Antibody mutations against a Streptomyces ANTAR domain-containing protein

The starting design is an antibody Fv that rests its heavy-chain loops and its third light-chain loop against a largely helical surface of a Streptomyces ANTAR domain-containing protein.

Starting design: VH: QVQLQESGPGLVKPSETLSLTCTVSGGSISSDDYNWGWIRQPPGKGLEWIGSIHHDGTSYYNPSLKSRVTISVDTSKNQFSLKMNSMTAADTAVYYCARLYVGQLNFLNLPPTEYFDYWGQGTLVTVSS VL: QSALTQPPSVSGAPGQRVAISCTGSSANIGAGTYVHWYQQLPRTAPKLLIYGNNNRPSGVPDRFSGSQSGTSASLVITGLQPEDEADYFCQSLERPTQDAVFGTGTKVTVL

Target: MIGRDEQTADRLTALQEEVGQLRQALVSHALIDQAIGVVITVGRLSPDQGWDALKHMSQHTNVKLREVARCLVEWPARGRVPEAIRRALPAAVEYARARTHADGREDAGEVRCGRPV

Folding the sequences together gives this model.
Amino acid sequence: MIGRDEQTADRLTALQEEVGQLRQALVSHALIDQAIGVVITVGRLSPDQGWDALKHMSQHTNVKLREVARCLVEWPARGRVPEAIRRALPAAVEYARARTHADGREDAGEVRCGRPV
Amino acid sequence: QVQLQESGPGLVKPSETLSLTCTVSGGSISSDDYNWGWIRQPPGKGLEWIGSIHHDGTSYYNPSLKSRVTISVDTSKNQFSLKMNSMTAADTAVYYCARLYVGQLNFLNLPPTEYFDYWGQGTLVTVSS
Amino acid sequence: QSALTQPPSVSGAPGQRVAISCTGSSANIGAGTYVHWYQQLPRTAPKLLIYGNNNRPSGVPDRFSGSQSGTSASLVITGLQPEDEADYFCQSLERPTQDAVFGTGTKVTVL
Repeated sequence: MIGRDEQTADRLTALQEEVGQLRQALVSHALIDQAIGVVITVGRLSPDQGWDALKHMSQHTNVKLREVARCLVEWPARGRVPEAIRRALPAAVEYARARTHADGREDAGEVRCGRPV
Repeated sequence: QVQLQESGPGLVKPSETLSLTCTVSGGSISSDDYNWGWIRQPPGKGLEWIGSIHHDGTSYYNPSLKSRVTISVDTSKNQFSLKMNSMTAADTAVYYCARLYVGQLNFLNLPPTEYFDYWGQGTLVTVSS
Repeated sequence: QSALTQPPSVSGAPGQRVAISCTGSSANIGAGTYVHWYQQLPRTAPKLLIYGNNNRPSGVPDRFSGSQSGTSASLVITGLQPEDEADYFCQSLERPTQDAVFGTGTKVTVL
């Protein structure tokens, strides 16, 4: 075994592990983004409000954010969510909507998909 | 058709614990569309929600009573129960069990609609020395 | 946690119309939670009368109707009958907890 070959093999292993970790992070972000899409649809929220609602549900149910997201993404096909999520979702939507009003943010609905500003 | 029946002692001494059981027949306690609730009514007065439970054990309590109330469920017996500690004369009431419709959230209609569709006949509990 | 406010009593002659108000707050009815109504005949358990503001369960006569506006709801009985003499309770949910909250109750007397 040549020291150069062993050093190269260690670096290749480390890079492969880093690529694996980055791929897992991308899968996790996609799940969260899908859940935000579900929440903003049912709650008539902005994407920022959808994120706030998702965090609110995780905090108040003590369910990990990714698991809350998974339940919400599966909800349209399964027709059901766990009881804790069922109870928490309406309150989380109200919380997210109220934060936007409390932040003093104006209704900037002038910018819409397919509409000029 | 679903029926609910309360059982337990009608007389409780001050400071003792009330223990009531509600037996559900004609339907399953394990439905995801329903929670199971306890409501009381002092003689000649209004209705007070005590608490509710889902068949998975998730429970909810009236904040004014929470420190002394425990609700439990036994799915194998199709029953749910109420324990209320430290009873006083002010706790003299008719105690009802009831089925609470919760449903699943409608994808098009988010605001929840939760109501008590079937009630037990009620049991009078008197707290007297 | 606040009760929903109802008048203690209302009365009417047979065939008349009576209305029962149920007044809440921005934390319940004013937050868009649904209002439900229960009829309690003398010495009996409450019975679901109206759910989801204005829906009647099977077996409830159409002379009973409900509505909701702002922070309040109303139960209307038209064509009042002697058997309608009972206590009536509204119920909704308290936000954000979703805890059940009952009204103070209204006794309907048929003259």

Numbering is sequential along each chain, and residues without a heavy-chain or light-chain label belong to the target. In CDR-H3, heavy-chain Leu105, Phe107 and Leu110 cover a hydrophobic target patch that includes Val42, Trp75, Pro76, Leu89, Pro90 and Val93. Nearby, salt bridges join heavy-chain Asp32 to Arg80, heavy-chain Glu114 to Arg86, light-chain Asp99 to Arg87 and light-chain Arg95 to Glu94, while CDR-H2 gathers around Glu83. All structures and effects on binding here are computed predictions, not measurements.

Q: What follows from mutating heavy-chain Leu108 to Arg and light-chain Gln98 to Met?

A: Predicted binding is stronger, and this becomes the working design. The glutamine lay against Arg87 alone, whereas methionine also reaches Pro90 and Ala91 and hydrogen bonds to Arg87 through its backbone. The new arginine finds no steady partner, so the added nonpolar packing is the likelier cause, though neither mutation is tested alone.

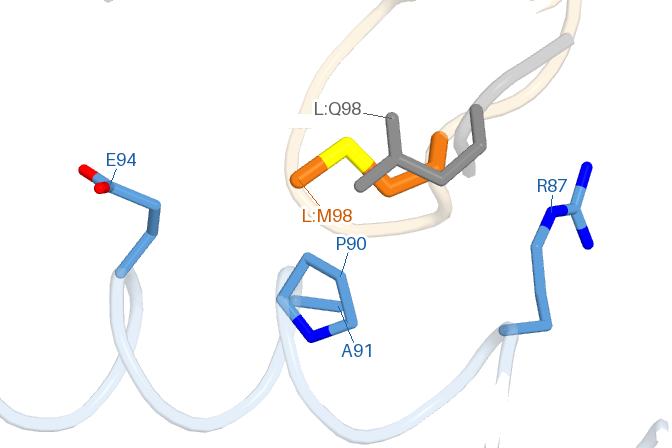
Light-chain Gln98 to Met near Arg87, Pro90 and Ala91, with the old side chain gray, the new one orange and target residues blue. In every panel, a dashed line is a polar contact in that particular model; a bond that most other predictions lack is treated as absent in the text.

Q: How does the design fare with heavy-chain Tyr101 to His, heavy-chain Val102 to Lys and light-chain Pro96 to Leu?

A: It scores far below the working design. The valine had rested on Arg86, the proline grazed Ala91, and the tyrosine had no stable contact. The variant cannot be placed reliably, so repulsion between lysine and Arg86 is only a possibility.

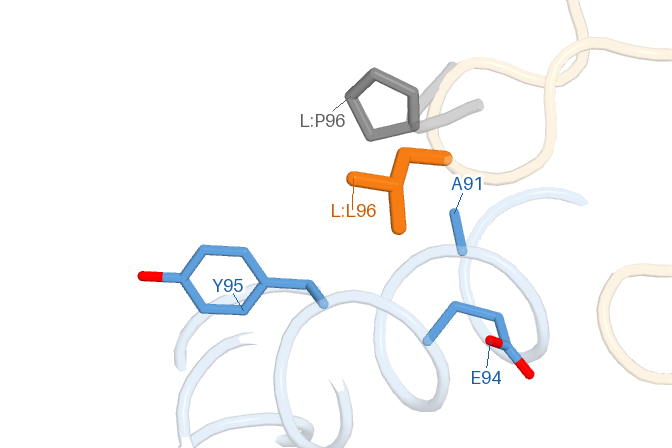
Light-chain Pro96 to Leu, overlaid on the earlier design's pose, near target Ala91, Glu94 and Tyr95.

Q: What about heavy-chain Tyr60 to Phe with heavy-chain Val102 to Lys?

A: Predicted binding is much weaker. Phenylalanine lacks the hydroxyl that bonded to Glu83, and lysine puts a positive charge where valine met Arg86. With no trustworthy pose, this trial cannot separate their effects.

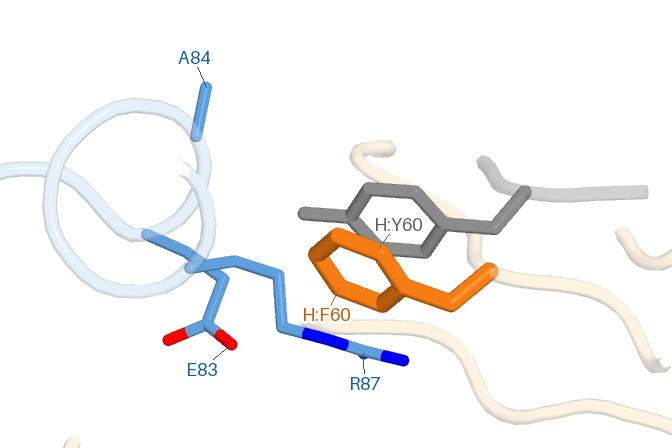
Heavy-chain Tyr60 to Phe near target Glu83, Ala84 and Arg87.

Q: What happens with heavy-chain Asp32 to Leu, heavy-chain His54 to Phe and heavy-chain Leu105 to Tyr?

A: The variant scores far below the working design. The new leucine still touches Arg80 but cannot form the salt bridge, and phenylalanine lies on Glu83 as histidine did. Tyrosine gains a hydrogen bond to Arg86 but gives up Leu89. Either loss could matter.

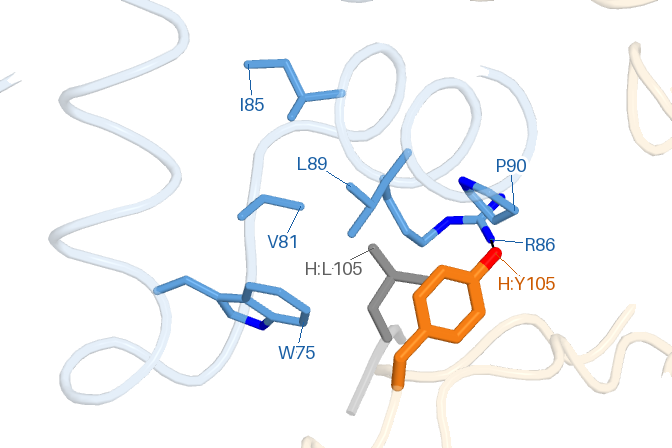
Heavy-chain Leu105 to Tyr among target Trp75, Arg86, Leu89 and Pro90.

Q: What comes of heavy-chain Tyr60 to Leu, heavy-chain Gly103 to Thr and light-chain Arg95 to Gln?

A: Predicted binding weakens sharply. Leucine keeps Arg87 but loses Glu83, and glutamine forfeits the salt bridge to Glu94. Threonine, like glycine, only brushes Arg86. Losing contacts with two target glutamates plausibly contributes.

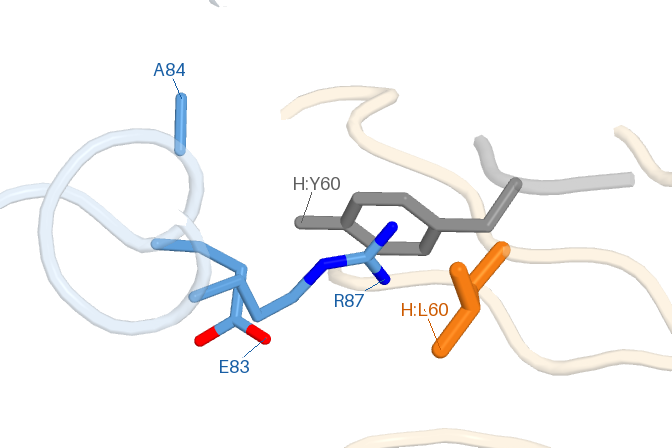
Heavy-chain Tyr60 to Leu near target Glu83, Ala84 and Arg87.

Q: How does heavy-chain Tyr60 to Glu do alone?

A: It scores below the working design. Glutamate forms a salt bridge with Arg87 but loses the ring's packing and hydrogen bond with Glu83. A charge pair apparently cannot replace an aromatic ring spanning both residues.

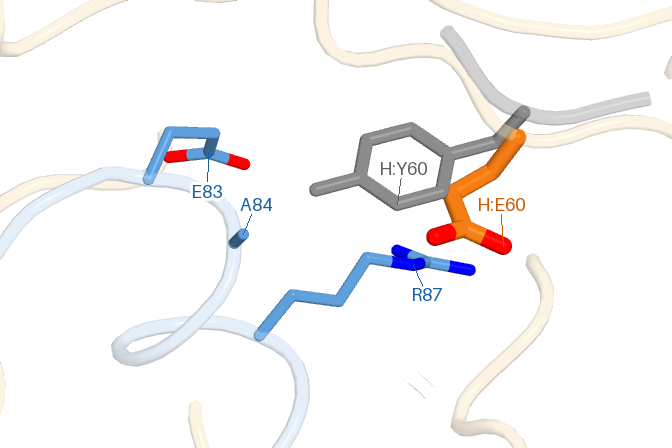
Heavy-chain Tyr60 to Glu near target Glu83, Ala84 and Arg87.

Q: What is the effect of heavy-chain Asp56 to Leu?

A: Predicted binding is weaker. This CDR-H2 aspartate only skims Glu83, and leucine makes no lasting contact, so the contacts do not explain the result.

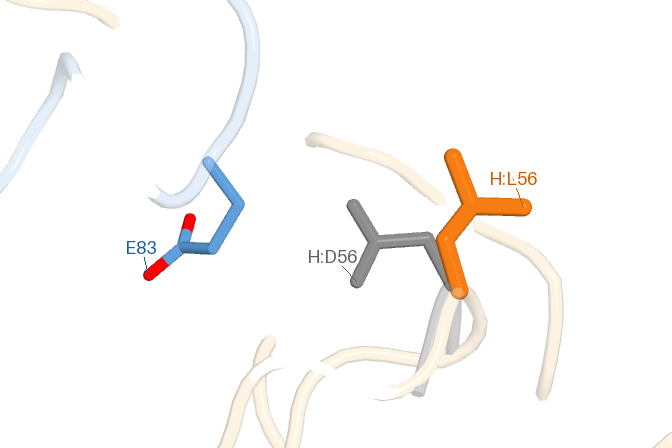
Heavy-chain Asp56 to Leu near target Glu83.

Q: What about heavy-chain Tyr60 to Asn, heavy-chain Val102 to Ala and heavy-chain Leu110 to Phe?

A: Together they score below the working design. Asparagine hydrogen bonds to Arg87 but leaves Glu83, and alanine hardly reaches Arg86. Phenylalanine adds Pro90 to leucine's contacts with Val42, Leu89 and Val93, and new salt bridges form elsewhere. The packing lost by the two smaller side chains may outweigh these gains.

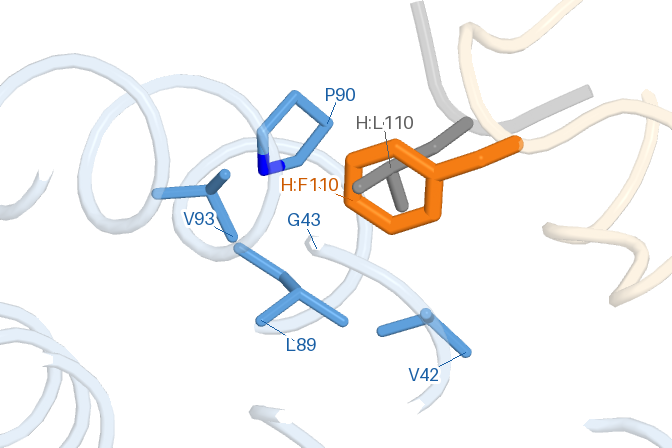
Heavy-chain Leu110 to Phe among target Val42, Leu89, Pro90 and Val93.

Q: What follows from heavy-chain Gln104 to Asn?

A: Predicted binding is stronger, and the mutation joins the working design. The shorter amide stays against Arg80 and adds a hydrogen bond to the backbone of Gly79, suggesting a closer fit to this target loop. The salt bridge with Arg80 also passes from heavy-chain Asp32 to heavy-chain Asp33.

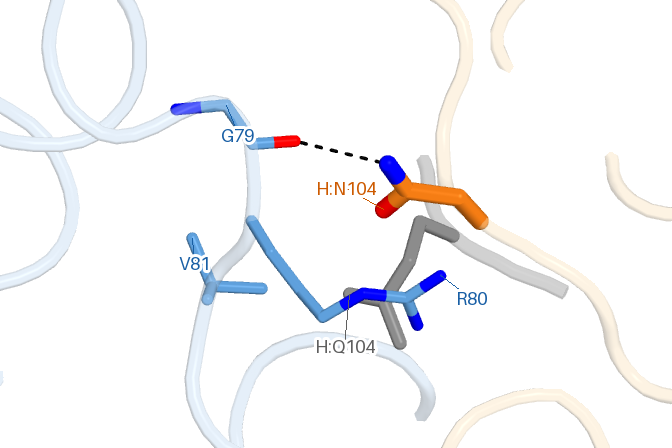
Heavy-chain Gln104 to Asn beside target Gly79, Arg80 and Val81.

Q: On this background, how do heavy-chain Tyr60 to Phe and heavy-chain Val102 to Lys fare?

A: The pair scores far below the working design. Phenylalanine still lies against Glu83 and Arg87, without tyrosine's hydrogen bonds. Lysine pairs with Glu83 but sits near the like charges of Arg80 and Arg86, and CDR-H3 loses some packing against Pro90.

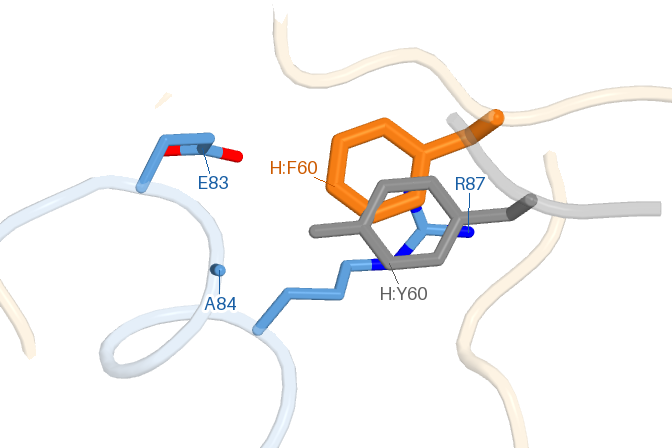
Heavy-chain Tyr60 to Phe beside target Glu83, Ala84 and Arg87.

Q: What does heavy-chain Val102 to Lys do by itself?

A: Predicted binding is far weaker. Where valine offered Arg86 a neutral surface, lysine brings a positive charge, and its salt bridge to Glu83 seems not to compensate. This mutation could therefore account for the earlier drops in variants carrying it.

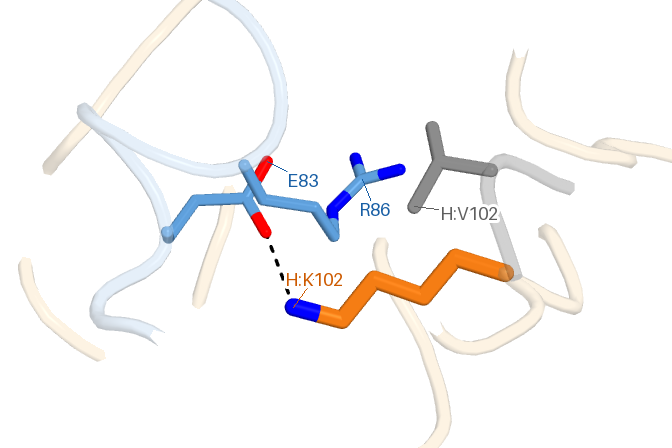
Heavy-chain Val102 to Lys near target Glu83 and Arg86.

Q: And heavy-chain Leu105 to Tyr by itself?

A: It scores far below the working design. Tyrosine retains Trp75, Arg86 and Pro90 and hydrogen bonds to Arg86, but again loses Leu89. Branched, nonpolar leucine probably fits this patch better than a long ring with a polar tip.

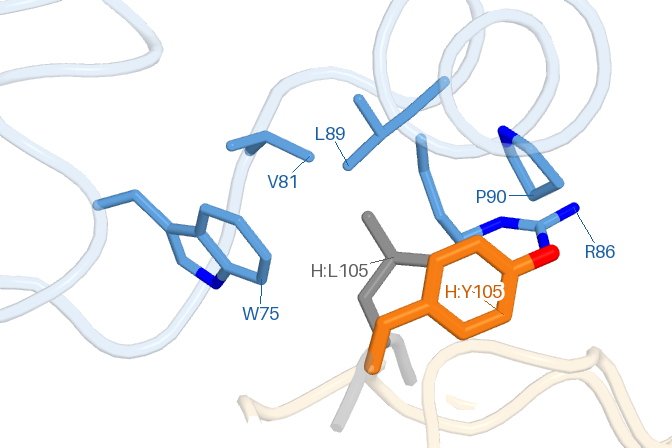
Heavy-chain Leu105 to Tyr beside target Trp75, Arg86, Leu89 and Pro90.

Q: What happens with heavy-chain Tyr60 to Phe, heavy-chain Leu100 to Gln and light-chain Pro96 to Leu?

A: The variant scores above the working design, and all three mutations are carried forward. Where proline only grazed Ala91, the new leucine lies against Glu94 and Tyr95. Phenylalanine keeps the ring's packing without its hydrogen bonds, and heavy-chain position 100 has no steady contact before or after. The wider CDR-L3 footprint is a plausible cause, though it is not isolated.

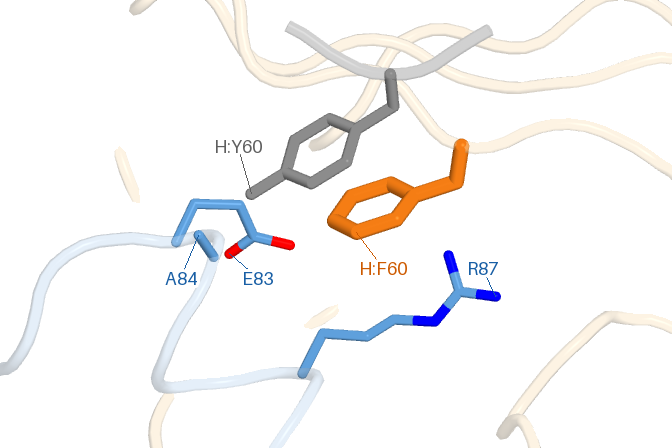
Heavy-chain Tyr60 to Phe with target Glu83, Ala84 and Arg87.

Q: What is the effect of heavy-chain Asp56 to Ser?

A: Predicted binding weakens. Only a glancing contact with Glu83 disappears. Since both a nonpolar and a polar replacement fall short, aspartate may support the loop in a way the contacts do not show.

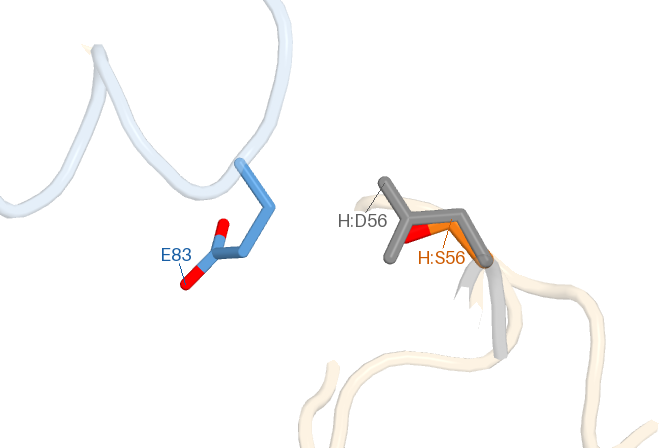
Heavy-chain Asp56 to Ser near target Glu83.

Q: What comes of heavy-chain Thr58 to His, heavy-chain Phe107 to Val and light-chain Thr97 to Leu?

A: This combination scores far below the working design, and its placement is uncertain. Previously the heavy-chain threonine met Glu83 and Ala84, the light-chain threonine brushed Arg87 and Ala91, and phenylalanine covered Val42, Trp75 and Pro76. Valine may be too small for that surface, but any of the three could be responsible.

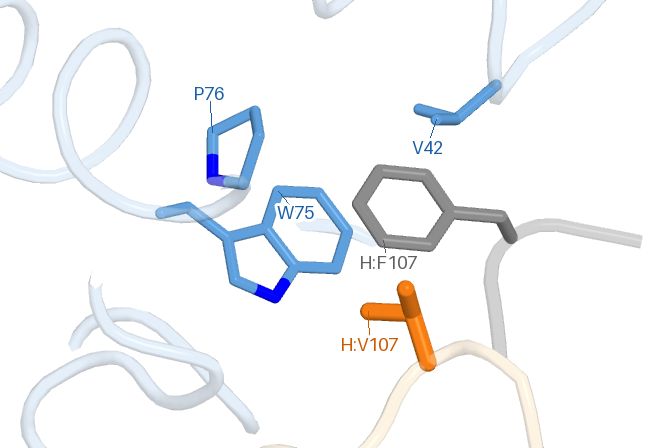
Heavy-chain Phe107 to Val, overlaid on the earlier design's pose, near target Val42, Trp75 and Pro76.

Q: What about heavy-chain Asp32 to Leu, heavy-chain Asn35 to Arg and heavy-chain Asn104 to Ser?

A: Predicted binding is much weaker, and no dependable pose emerges. The aspartate had touched Arg80, heavy-chain Asn35 had bonded to Glu83, and heavy-chain Asn104 had held Gly79 and Arg80. Disturbing this polar network while adding positive charge near an arginine-rich surface may explain the drop.

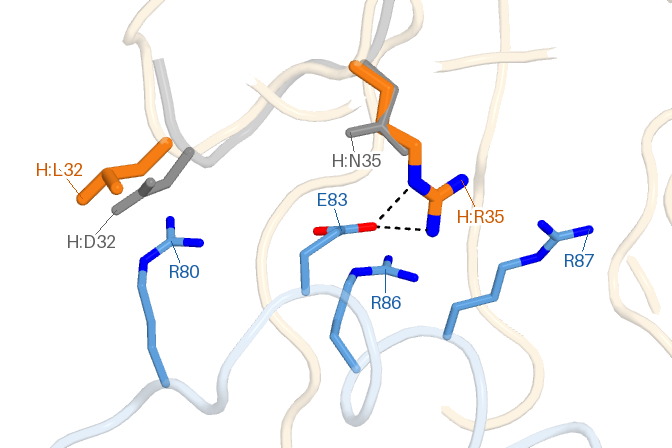
Heavy-chain Asn35 to Arg and heavy-chain Asp32 to Leu near target Arg80, Glu83, Arg86 and Arg87.

Q: How do heavy-chain Phe60 to Tyr, light-chain Leu96 to Ala and light-chain Met98 to Gln fare?

A: They score below the working design. Tyrosine restores the hydrogen bonds to Glu83, but alanine loses Glu94 and Tyr95, and glutamine loses Pro90 and Ala91. The light-chain packing appears to be worth more than those bonds.

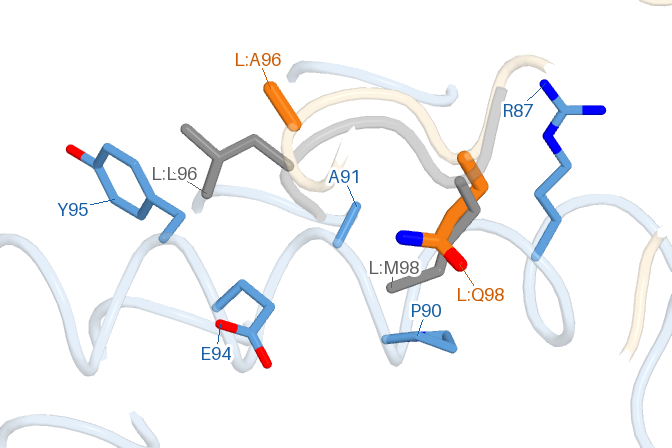
Light-chain Met98 to Gln and light-chain Leu96 to Ala near target Arg87, Pro90, Ala91, Glu94 and Tyr95.

The best design combines the heavy-chain mutations Tyr60 to Phe, Leu100 to Gln, Gln104 to Asn and Leu108 to Arg with the light-chain mutations Pro96 to Leu and Gln98 to Met. It scores far above the start, and its interface is predicted with moderate confidence.

Final design: VH: QVQLQESGPGLVKPSETLSLTCTVSGGSISSDDYNWGWIRQPPGKGLEWIGSIHHDGTSFYNPSLKSRVTISVDTSKNQFSLKMNSMTAADTAVYYCARQYVGNLNFRNLPPTEYFDYWGQGTLVTVSS VL: QSALTQPPSVSGAPGQRVAISCTGSSANIGAGTYVHWYQQLPRTAPKLLIYGNNNRPSGVPDRFSGSQSGTSASLVITGLQPEDEADYFCQSLERLTMDAVFGTGTKVTVL

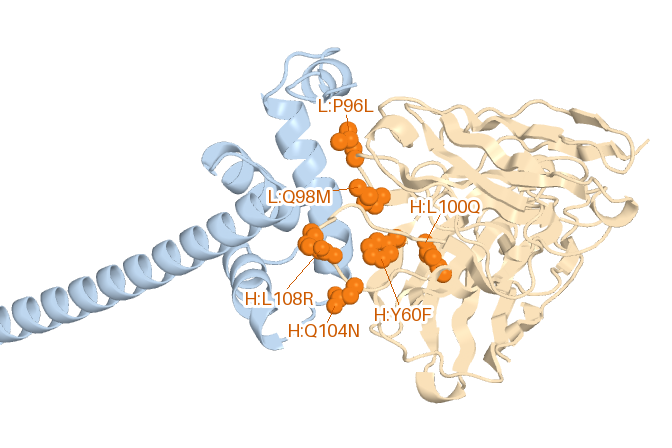
The whole final complex, with the target pale blue, the binder pale orange and side chains that differ from the start as orange spheres.

The predictions favor a binder that covers the target's hydrophobic patch with heavy-chain Leu105, Phe107 and Leu110. They also favor sizeable nonpolar side chains at light-chain positions 96 and 98, along the helix from Arg87 to Tyr95, although that evidence comes from combined mutations. In the heavy chain, they prefer an aromatic ring at 60, valine at 102, a short amide at 104 and aspartate at 56. The best design also retains acidic partners for Arg80, Arg86 and Arg87 and a basic partner for Glu94.

The clearest things to avoid are lysine at heavy-chain position 102, beside Arg86, and tyrosine at heavy-chain position 105. On this surface, the predictions generally disfavor giving up existing packing for a new hydrogen bond or salt bridge.